The target is a DUF2116 family Zn-ribbon domain-containing protein from Bacteroidota, possibly just one domain of it.

Target sequence: MTLKRCQECEREILGRTDKKYCSDMCRNNYNNRERSKEHQIVRQINCMLLRNRKILSRLLTSKVSKISRNKLMEQGFHFGYCTSTYTTRKGETYLFCYEYGFLELADGQFCLVKRAEQY

Starting minibinder: QNLEGARLLFEVAAGDRDFYQYETPSGRYIIRYFRTGEPDRSTLIPVPPGMDPLDGLRETVDEVMAQ

Backbone model:
């Protein structure tokens, strides 16, 4: 008889069984913890995306459509995070945090735009 | 707005002006408004049908702002 151990508490599971857990409590605890780990990454990325969106929204509402990289960084902007990209026919790639887009220009400034989303 | 069938695509502000790009059944257009003192100075600027809407918006903004 091969010894089996609970995947959650590591106690020995006795008898002939294919059980992975010694109890329903251990099974539920393990599954809840694994689900929580998977969701933490998504929540962290969403936080950065929503912060970016809030910054861009504030700038465009204040009629700022061009801004330096340094001024964006000072507001806590996360340049590598977007929900989508769009490359124009001339080869310029806009990054979008939901409805708000940004494009890095050759002079190091960023050009901002709002797209109309269908919601 | 009174553009029946028009769908807003993009908007941007530059200087003292606001730019709104619409897709309409008759074509794609950018409307430029002045933000101060002159509400009847809006201009309807056509965007060529083969041009990317963001390329057209940026080109129009650059041209208008260059004077």
């Amino acid at each position: 008889m091969t010894l089996k151990r609970c995947q959650e508490c590591e106690r020995e599971i006795l008898g002939r069984t294919d059980k992975k857990y010694c109890s329903d409590m251990c099974r539920n605890n393990y599954n809840n913890r694994e689900r929580s780990k998977e969701h933490q990454i998504v929540r962290q990325i969403n936080c950065m995306l929503l912060r970016n969106r809030k910054i861009l929204s504030r700038l465009l509402t204040s009629k700022v459509s061009k801004i330096s990289r340094n001024k964006l960084m000072e507001q806590g902007f996360h340049f590598g995070y977007c929900t989508s990209t769009y490359t124009t026919r001339k080869g310029e790639t806009y990054l979008f945090c939901y409805e708000y887009g940004f494009l890095e220009l050759a002079d190091g400034q960023f050009c901002l735009v709002k797209r109309a989303e269908q919601y | 707005q009174n553009l029946e069938g028009a769908r807003l695509l993009f908007e941007v502000a530059a200087g003292d002006r606001d730019f709104y790009q619409y897709e309409t059944p008759s074509g794609r257009y950018i409307i430029r408004y002045f933000r101060t003192g002159e509400p009847d100075r809006s201009t309807l600027i056509p965007v060529p049908p083969g041009m990317d809407p963001l390329d057209g918006l940026r080109e129009t903004v650059d041209e208008v702002m260059a004077q």

Every structure and binding outcome here is a computed prediction, and nothing was measured.

The first candidate, Leu8Tyr, changes a residue in the binder's first strand that rests against target Ala116. Does it show enhanced predicted affinity over the starting design? No, comparable. Tyrosine keeps that contact and also reaches target Arg115, but the extra surface seems to add little. The starting design remains the parent, the best design so far, on which the next candidate is built.

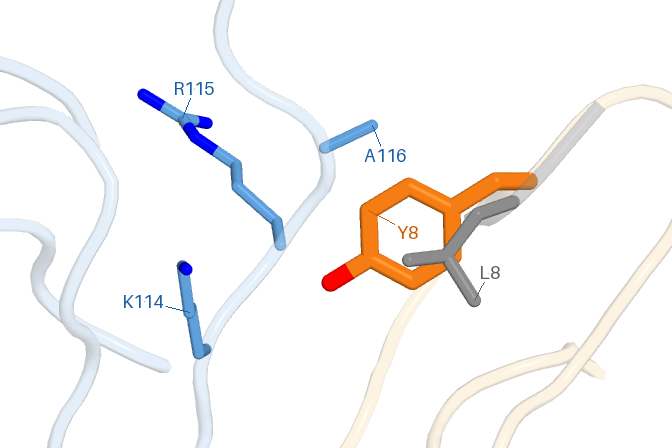
Leu8Tyr near target Lys114, Arg115 and Ala116, with the old side chain in gray, the new one in orange and the target's residues in blue. Here and below, any dashes link polar atoms that lie close in one sampled model; the text follows the consensus of the predictions, so the two can differ.

Asp55Glu lengthens an acid in the binder's helix that hydrogen-bonds to target Thr88 and the backbone of Lys90, close to the like-charged Glu92. Is it predicted to be a stronger binder, a weaker binder, or no different? No different. Glutamate makes the same contacts and remains near Glu92, so the chemistry hardly changes. The parent keeps aspartate.

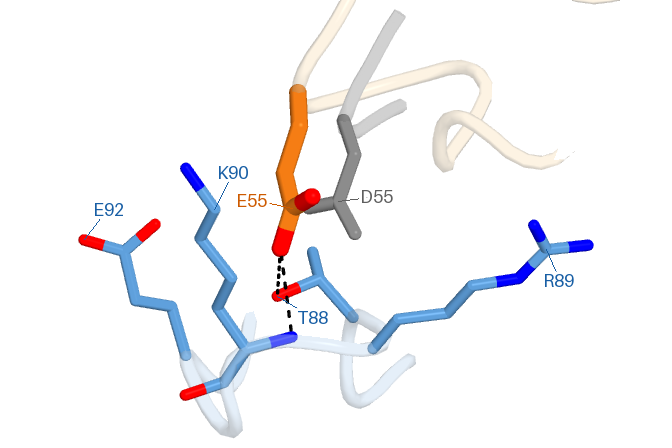
Asp55Glu beside target Thr88, Arg89, Lys90 and Glu92.

Asp52His alters a binder loop residue that hydrogen-bonds to target Tyr86 and lies against Thr88. Is it harmful or helpful in the prediction? Neither, apparently. There is room for doubt, since the variant cannot be placed on the target with confidence and histidine's contacts are unknown. It is not carried forward.

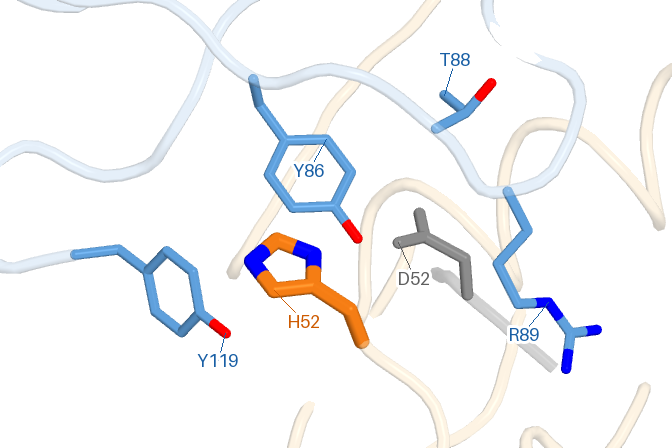
Asp52His with target Tyr86, Thr88, Arg89 and Tyr119.

Arg17Tyr+Thr43Val+Glu63Arg changes the binder's second strand, fourth strand and helix, at positions with no lasting contact with the target. Does this candidate gain or lose predicted affinity? It gains a great deal and becomes the parent. The new residues make no steady contact either, so the interface does not explain the result. Tyrosine and valine both suit strands and might stabilize the fold, but no single substitution can be credited.

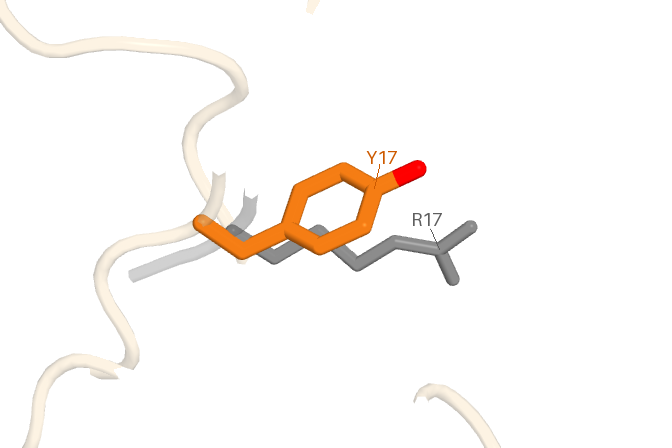
Arg17Tyr, with no target residue near enough to be drawn.

Leu9Asp falls in the first strand, where the binder's backbone hydrogen-bonds to that of target Ala116. Is predicted binding gained or reduced? Reduced. The backbone bond survives, so the contacts show no cause. Aspartate is a poor strand former, and it may unsettle the segment that pairs with the target.

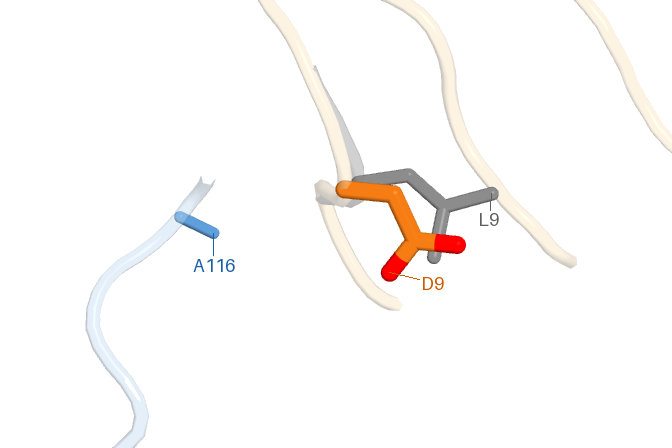
Leu9Asp next to target Ala116.

Glu11Lys reverses the charge of a binder residue that pairs backbone to backbone with target Lys114 and also lies against it. Does the variant show enhanced predicted affinity over the parent? No, greatly diminished. No reliable bound arrangement emerges. A plausible reason is that a positive side chain now faces the target's lysine, where a negative one was complementary.

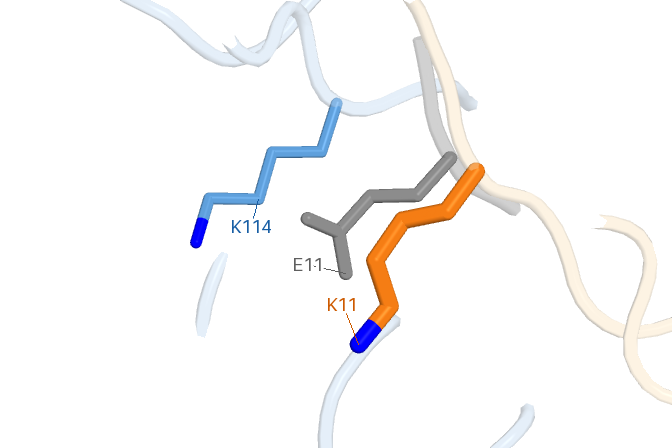
Glu11Lys next to target Lys114.

Phe10Ile+Glu11Lys+Asp52Pro replaces three binder residues: the ring that covers target Val113 and Arg115, the acid beside Lys114, and the hydrogen-bond partner of Tyr86. Do the predictions class it as stronger, weaker or unchanged? Much weaker, and its placement on the target is uncertain. Glu11Lys alone caused a large loss and could account for this one, so little can be learned about the other two substitutions.

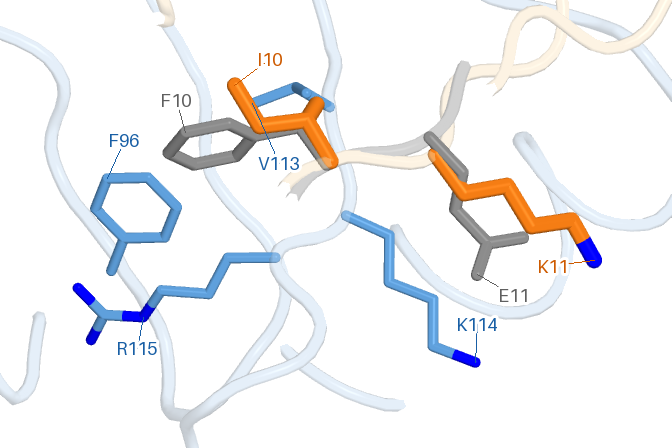
Phe10Ile and Glu11Lys laid onto the earlier design's pose, with target Phe96, Val113, Lys114 and Arg115.

Ala13Pro sits near the end of the binder's first strand, where alanine touches target Lys63. Is it predicted to be harmful or helpful? Very helpful, apparently, and it becomes the parent. Proline contacts target Leu60, Lys63 and Ser65, and its backbone hydrogen-bonds to Ser65. Its ring probably fills this spot better while stiffening the chain. The gain comes even though binder Asp62 loses a salt bridge to target Lys66 and binder Arg35 moves close to the like-charged Lys63.

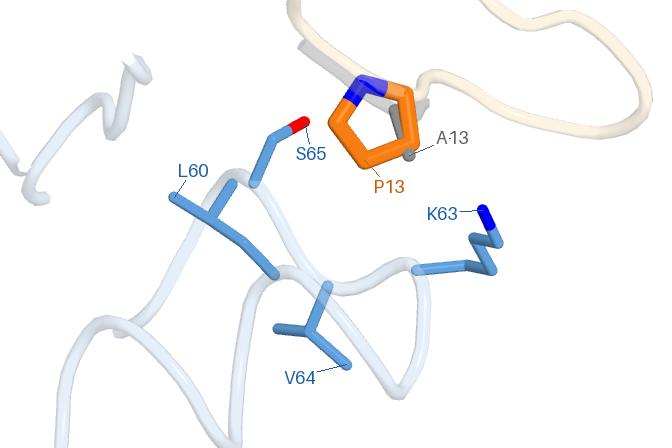
Ala13Pro among target Leu60, Lys63, Val64 and Ser65.

Leu9Trp+Pro13Val+Arg35Gln changes the binder residue paired with target Ala116, the proline against Leu60, Lys63 and Ser65, and the third-strand arginine beside Lys63. Is the variant expected to gain or lose affinity? It loses heavily. Tryptophan keeps the backbone bond and reaches target Glu117, glutamine has no steady contact, and valine retains only Lys63. Binder Asp62 regains its salt bridge, among other small shifts, without rescuing the design. Losing proline is a reasonable suspect, though the three effects cannot be separated.

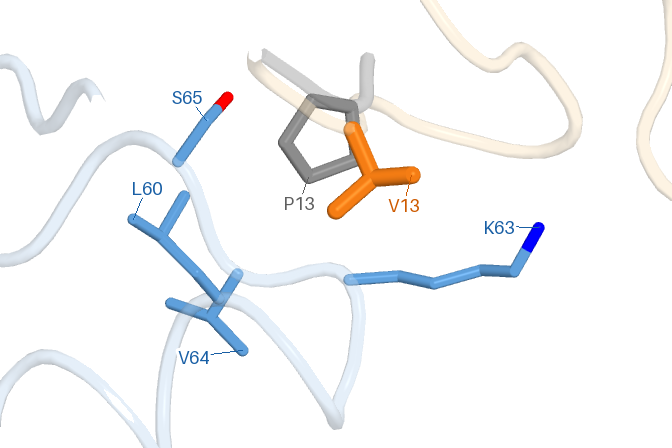
Pro13Val with target Leu60, Lys63, Val64 and Ser65.

Phe10Met puts a flexible chain in place of the binder's aromatic ring over target Val113 and Arg115. Is binding gained or reduced in the model? Reduced. Methionine still meets Arg115 but loses Val113, while binder Leu54 picks up a contact with target Thr88. A broad, flat ring seems better able to cover the hydrophobic valine and the arginine together.

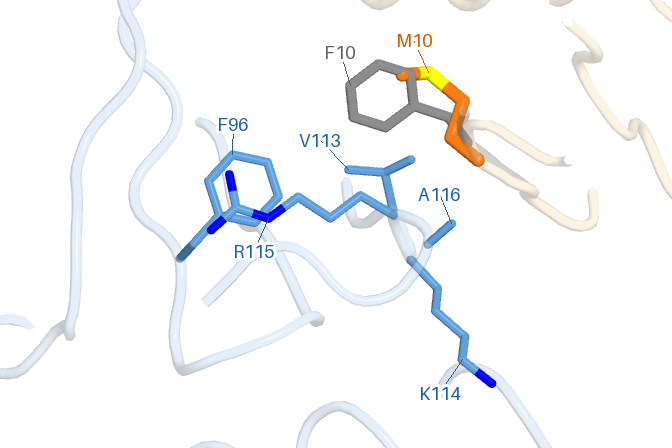
Phe10Met with target Phe96, Val113, Lys114, Arg115 and Ala116.

Glu11Ala trims the binder's side chain beside target Lys114 to a methyl group. Does this enhance predicted affinity over the parent? No, it is sharply diminished, and the complex can no longer be modelled confidently. Alanine brings no positive charge, so repulsion cannot be the whole story at this position. Glutamate appears to contribute something itself, through its charge, its length or both.

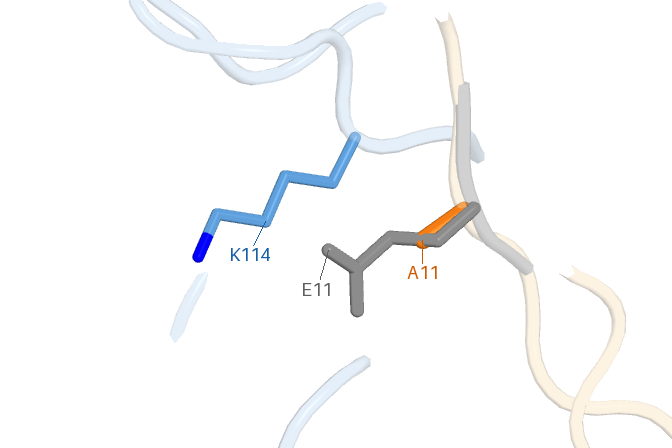
Glu11Ala next to target Lys114.

Asp55Glu returns on the current parent, where the binder's aspartate still hydrogen-bonds to target Thr88 and the Lys90 backbone, near Glu92. Is it modelled as stronger, weaker or the same? The same. This time glutamate adds a hydrogen bond to the backbone of target Arg89 and avoids Glu92, yet the tidier contacts bring no evident benefit. Either acid seems to serve, and aspartate stays.

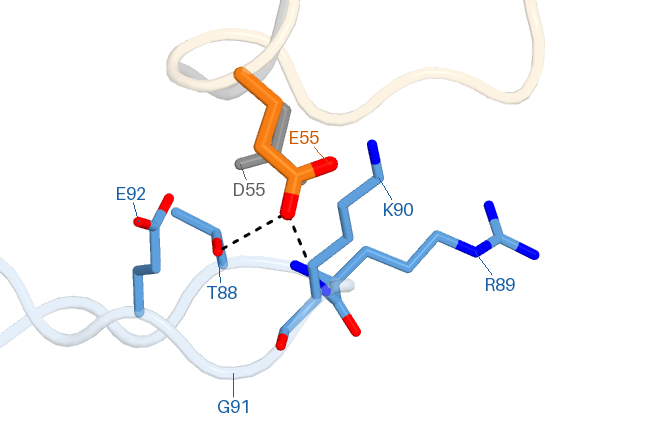
Asp55Glu with target Thr88, Arg89, Lys90, Gly91 and Glu92.

Glu11Asp keeps the binder's negative charge against target Lys114 but shortens the side chain. Is that harmful or helpful to predicted binding? Harmful, apparently, though less so than lysine or alanine. The backbone bond and the contact with Lys114 remain, and binder Val12 and Arg58 gain contacts with target Val113 and Leu105, respectively. The charge may preserve part of the benefit, while aspartate's shorter reach or poorer fit to a strand costs the rest.

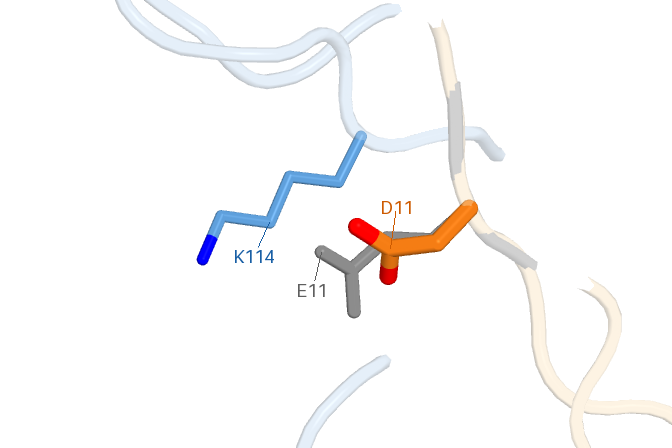
Glu11Asp next to target Lys114.

Glu11Met offers target Lys114 a neighbor about as long as the binder's glutamate, but uncharged. Does the variant gain or lose computed affinity? It loses a great deal, even though methionine keeps both the backbone bond and the contact with Lys114. Taken together, the variants here suggest that negative charge matters most and length comes second. That is an inference, as no salt bridge to Lys114 appears in the models.

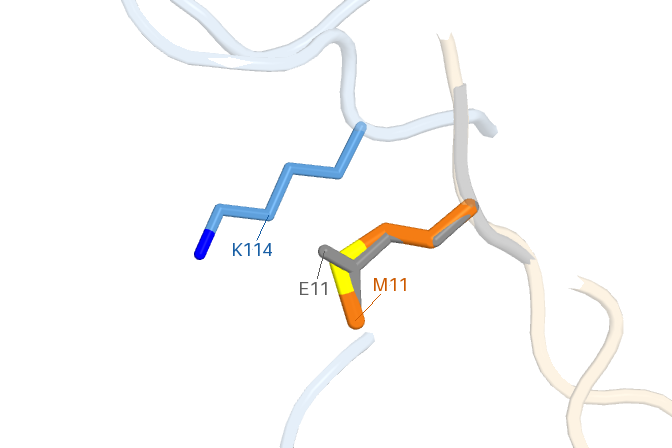
Glu11Met next to target Lys114.

Glu38Asp shortens an acid in a binder loop that has no steady contact with the target. Is predicted binding gained or reduced? Gained, and this candidate becomes the parent. Aspartate makes no steady contact either, but the interface shifts. The backbones of binder Gly15 and Tyr17 now hydrogen-bond to target Lys63, and binder Val12 meets target Val113. Binder Arg35 moves away from the like charge of Lys63, while Pro13 lets go of Ser65. The effect is probably indirect, with the altered loop letting the binder settle better around Lys63.

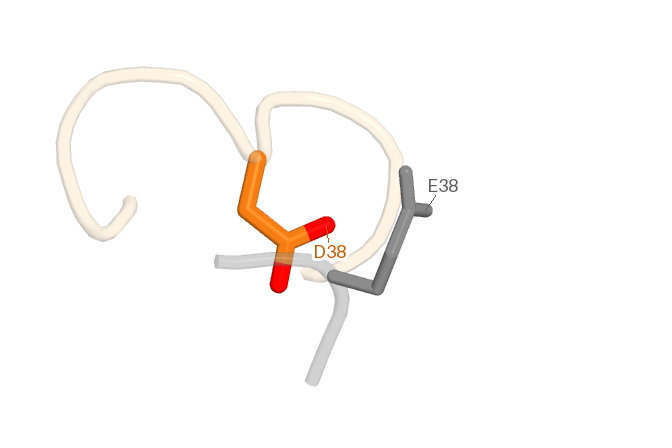
Glu38Asp with the old binder laid onto the new pose and no target residue close enough to draw.

Ala14Leu enlarges a residue at the end of the binder's first strand that only grazes target Lys63 and Ser65. Does it show enhanced predicted affinity over the parent? No, greatly diminished. Leucine merely brushes Ser65, and binder Gly15, Tyr17 and Thr36 all lose their hydrogen bonds to Lys63. Binder Arg35 returns to that lysine's side, and Pro13 regains its bond to Ser65. The added bulk probably disturbs the turn that holds Lys63.

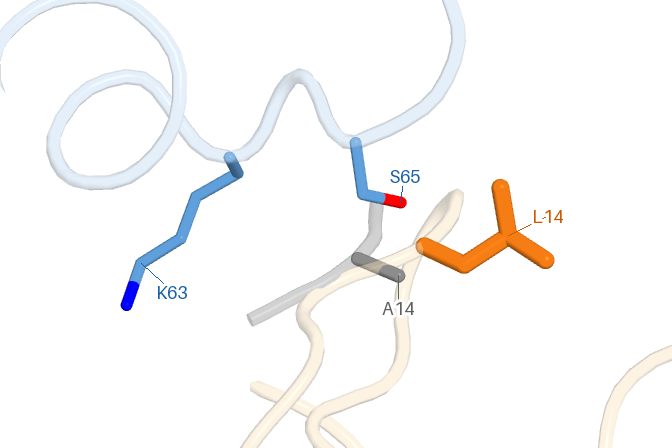
Ala14Leu near target Lys63 and Ser65.

Gly50Tyr adds a ring to a binder loop position whose backbone hydrogen-bonds to target Arg89. Is the predicted binder stronger, weaker or unchanged? Unchanged. The backbone bond persists and the ring finds no new partner, which suggests that the side chain matters little here. The parent keeps glycine.

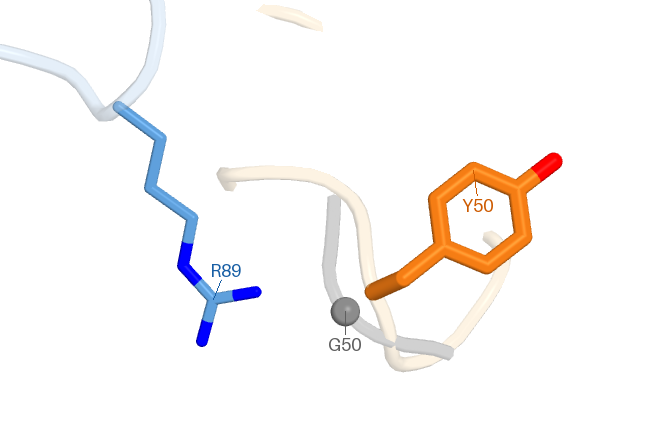
Gly50Tyr beside target Arg89.

Pro53Trp lies at the start of the binder's helix, where proline makes only glancing contact with target Tyr86. Is it expected to be harmful or helpful? Harmful, apparently. Tryptophan does settle against Tyr86, so the added contact does not explain the loss. Proline suits the first turn of a helix, and its shaping of the backbone may be worth more than the larger ring.

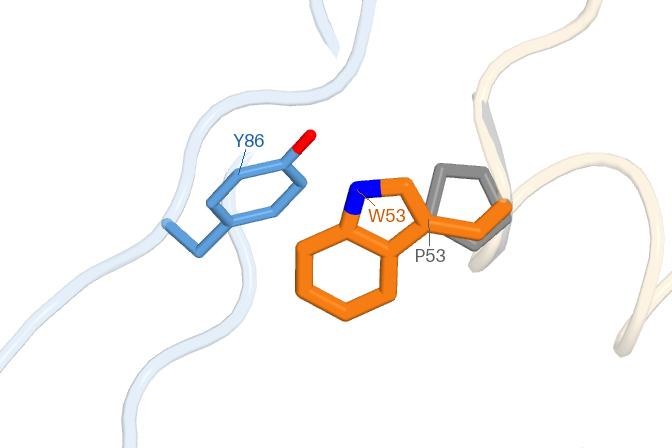
Pro53Trp beside target Tyr86.

Leu9Met swaps one hydrophobic side chain for another where the binder's backbone pairs with target Ala116. Does the variant gain or lose predicted affinity? Neither; it is about the same, and leucine stays. The backbone bond holds, as it did with aspartate, so the difference between those two variants may lie in how well each supports the binder's strand.

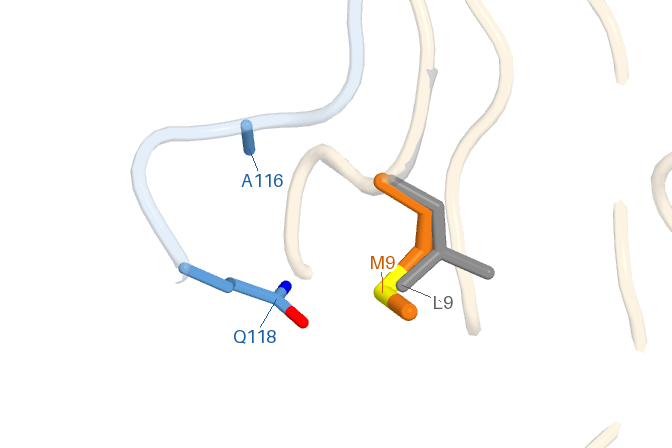
Leu9Met near target Ala116 and Gln118.

The best design overall carries Ala13Pro+Arg17Tyr+Glu38Asp+Thr43Val+Glu63Arg. It is predicted to bind far better than the starting design, and its interface is modelled with confidence.

Final sequence: QNLEGARLLFEVPAGDYDFYQYETPSGRYIIRYFRTGDPDRSVLIPVPPGMDPLDGLRETVDRVMAQ

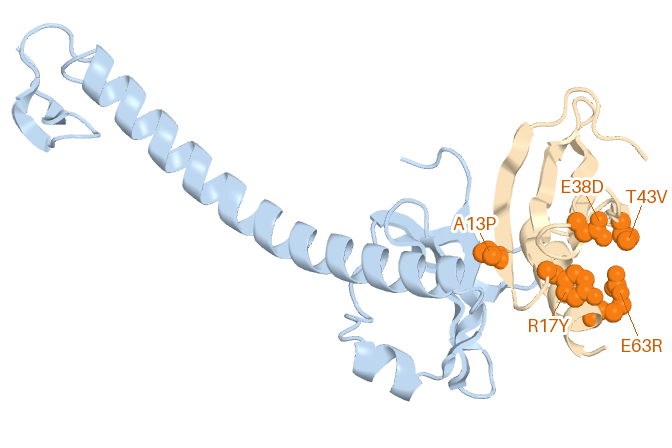
The whole final complex, with the target in pale blue, the binder in pale orange and the side chains that differ from the start as orange spheres.

Against this target, the predictions favor a binder strand that pairs with the backbone of Lys114 and Ala116. Along that strand they prefer leucine or methionine at position 9, phenylalanine at 10 over target Val113 and Arg115, and above all glutamate at 11 beside Lys114. They also favor proline at 13 against target Leu60 and Lys63, followed by a small residue at 14. In the final model, target Lys63 is held by the backbones of binder Gly15 and Tyr17, a hydrogen bond from Thr36 and a salt bridge from Asp18.

The binder's helix and the loop before it carry the other side of the interface. Asp52 and an acid at 55 hydrogen-bond to the target's stretch from Tyr86 to Lys90, and proline is preferred to tryptophan at 53. Binder Leu54 lies against target Tyr86 and Tyr94, while Arg58, Glu59 and Asp62 form salt bridges with target Glu92, Lys90 and Lys66, respectively, although these four binder positions were never varied.

The predictions argue against a neutral or positive residue at binder position 11, aspartate at 9, methionine at 10 and added bulk at 14 or 53. They give no reward for tyrosine at 8 or 50. They do favor Glu38Asp and the combination Arg17Tyr+Thr43Val+Glu63Arg, so side chains away from the contact surface deserve attention too.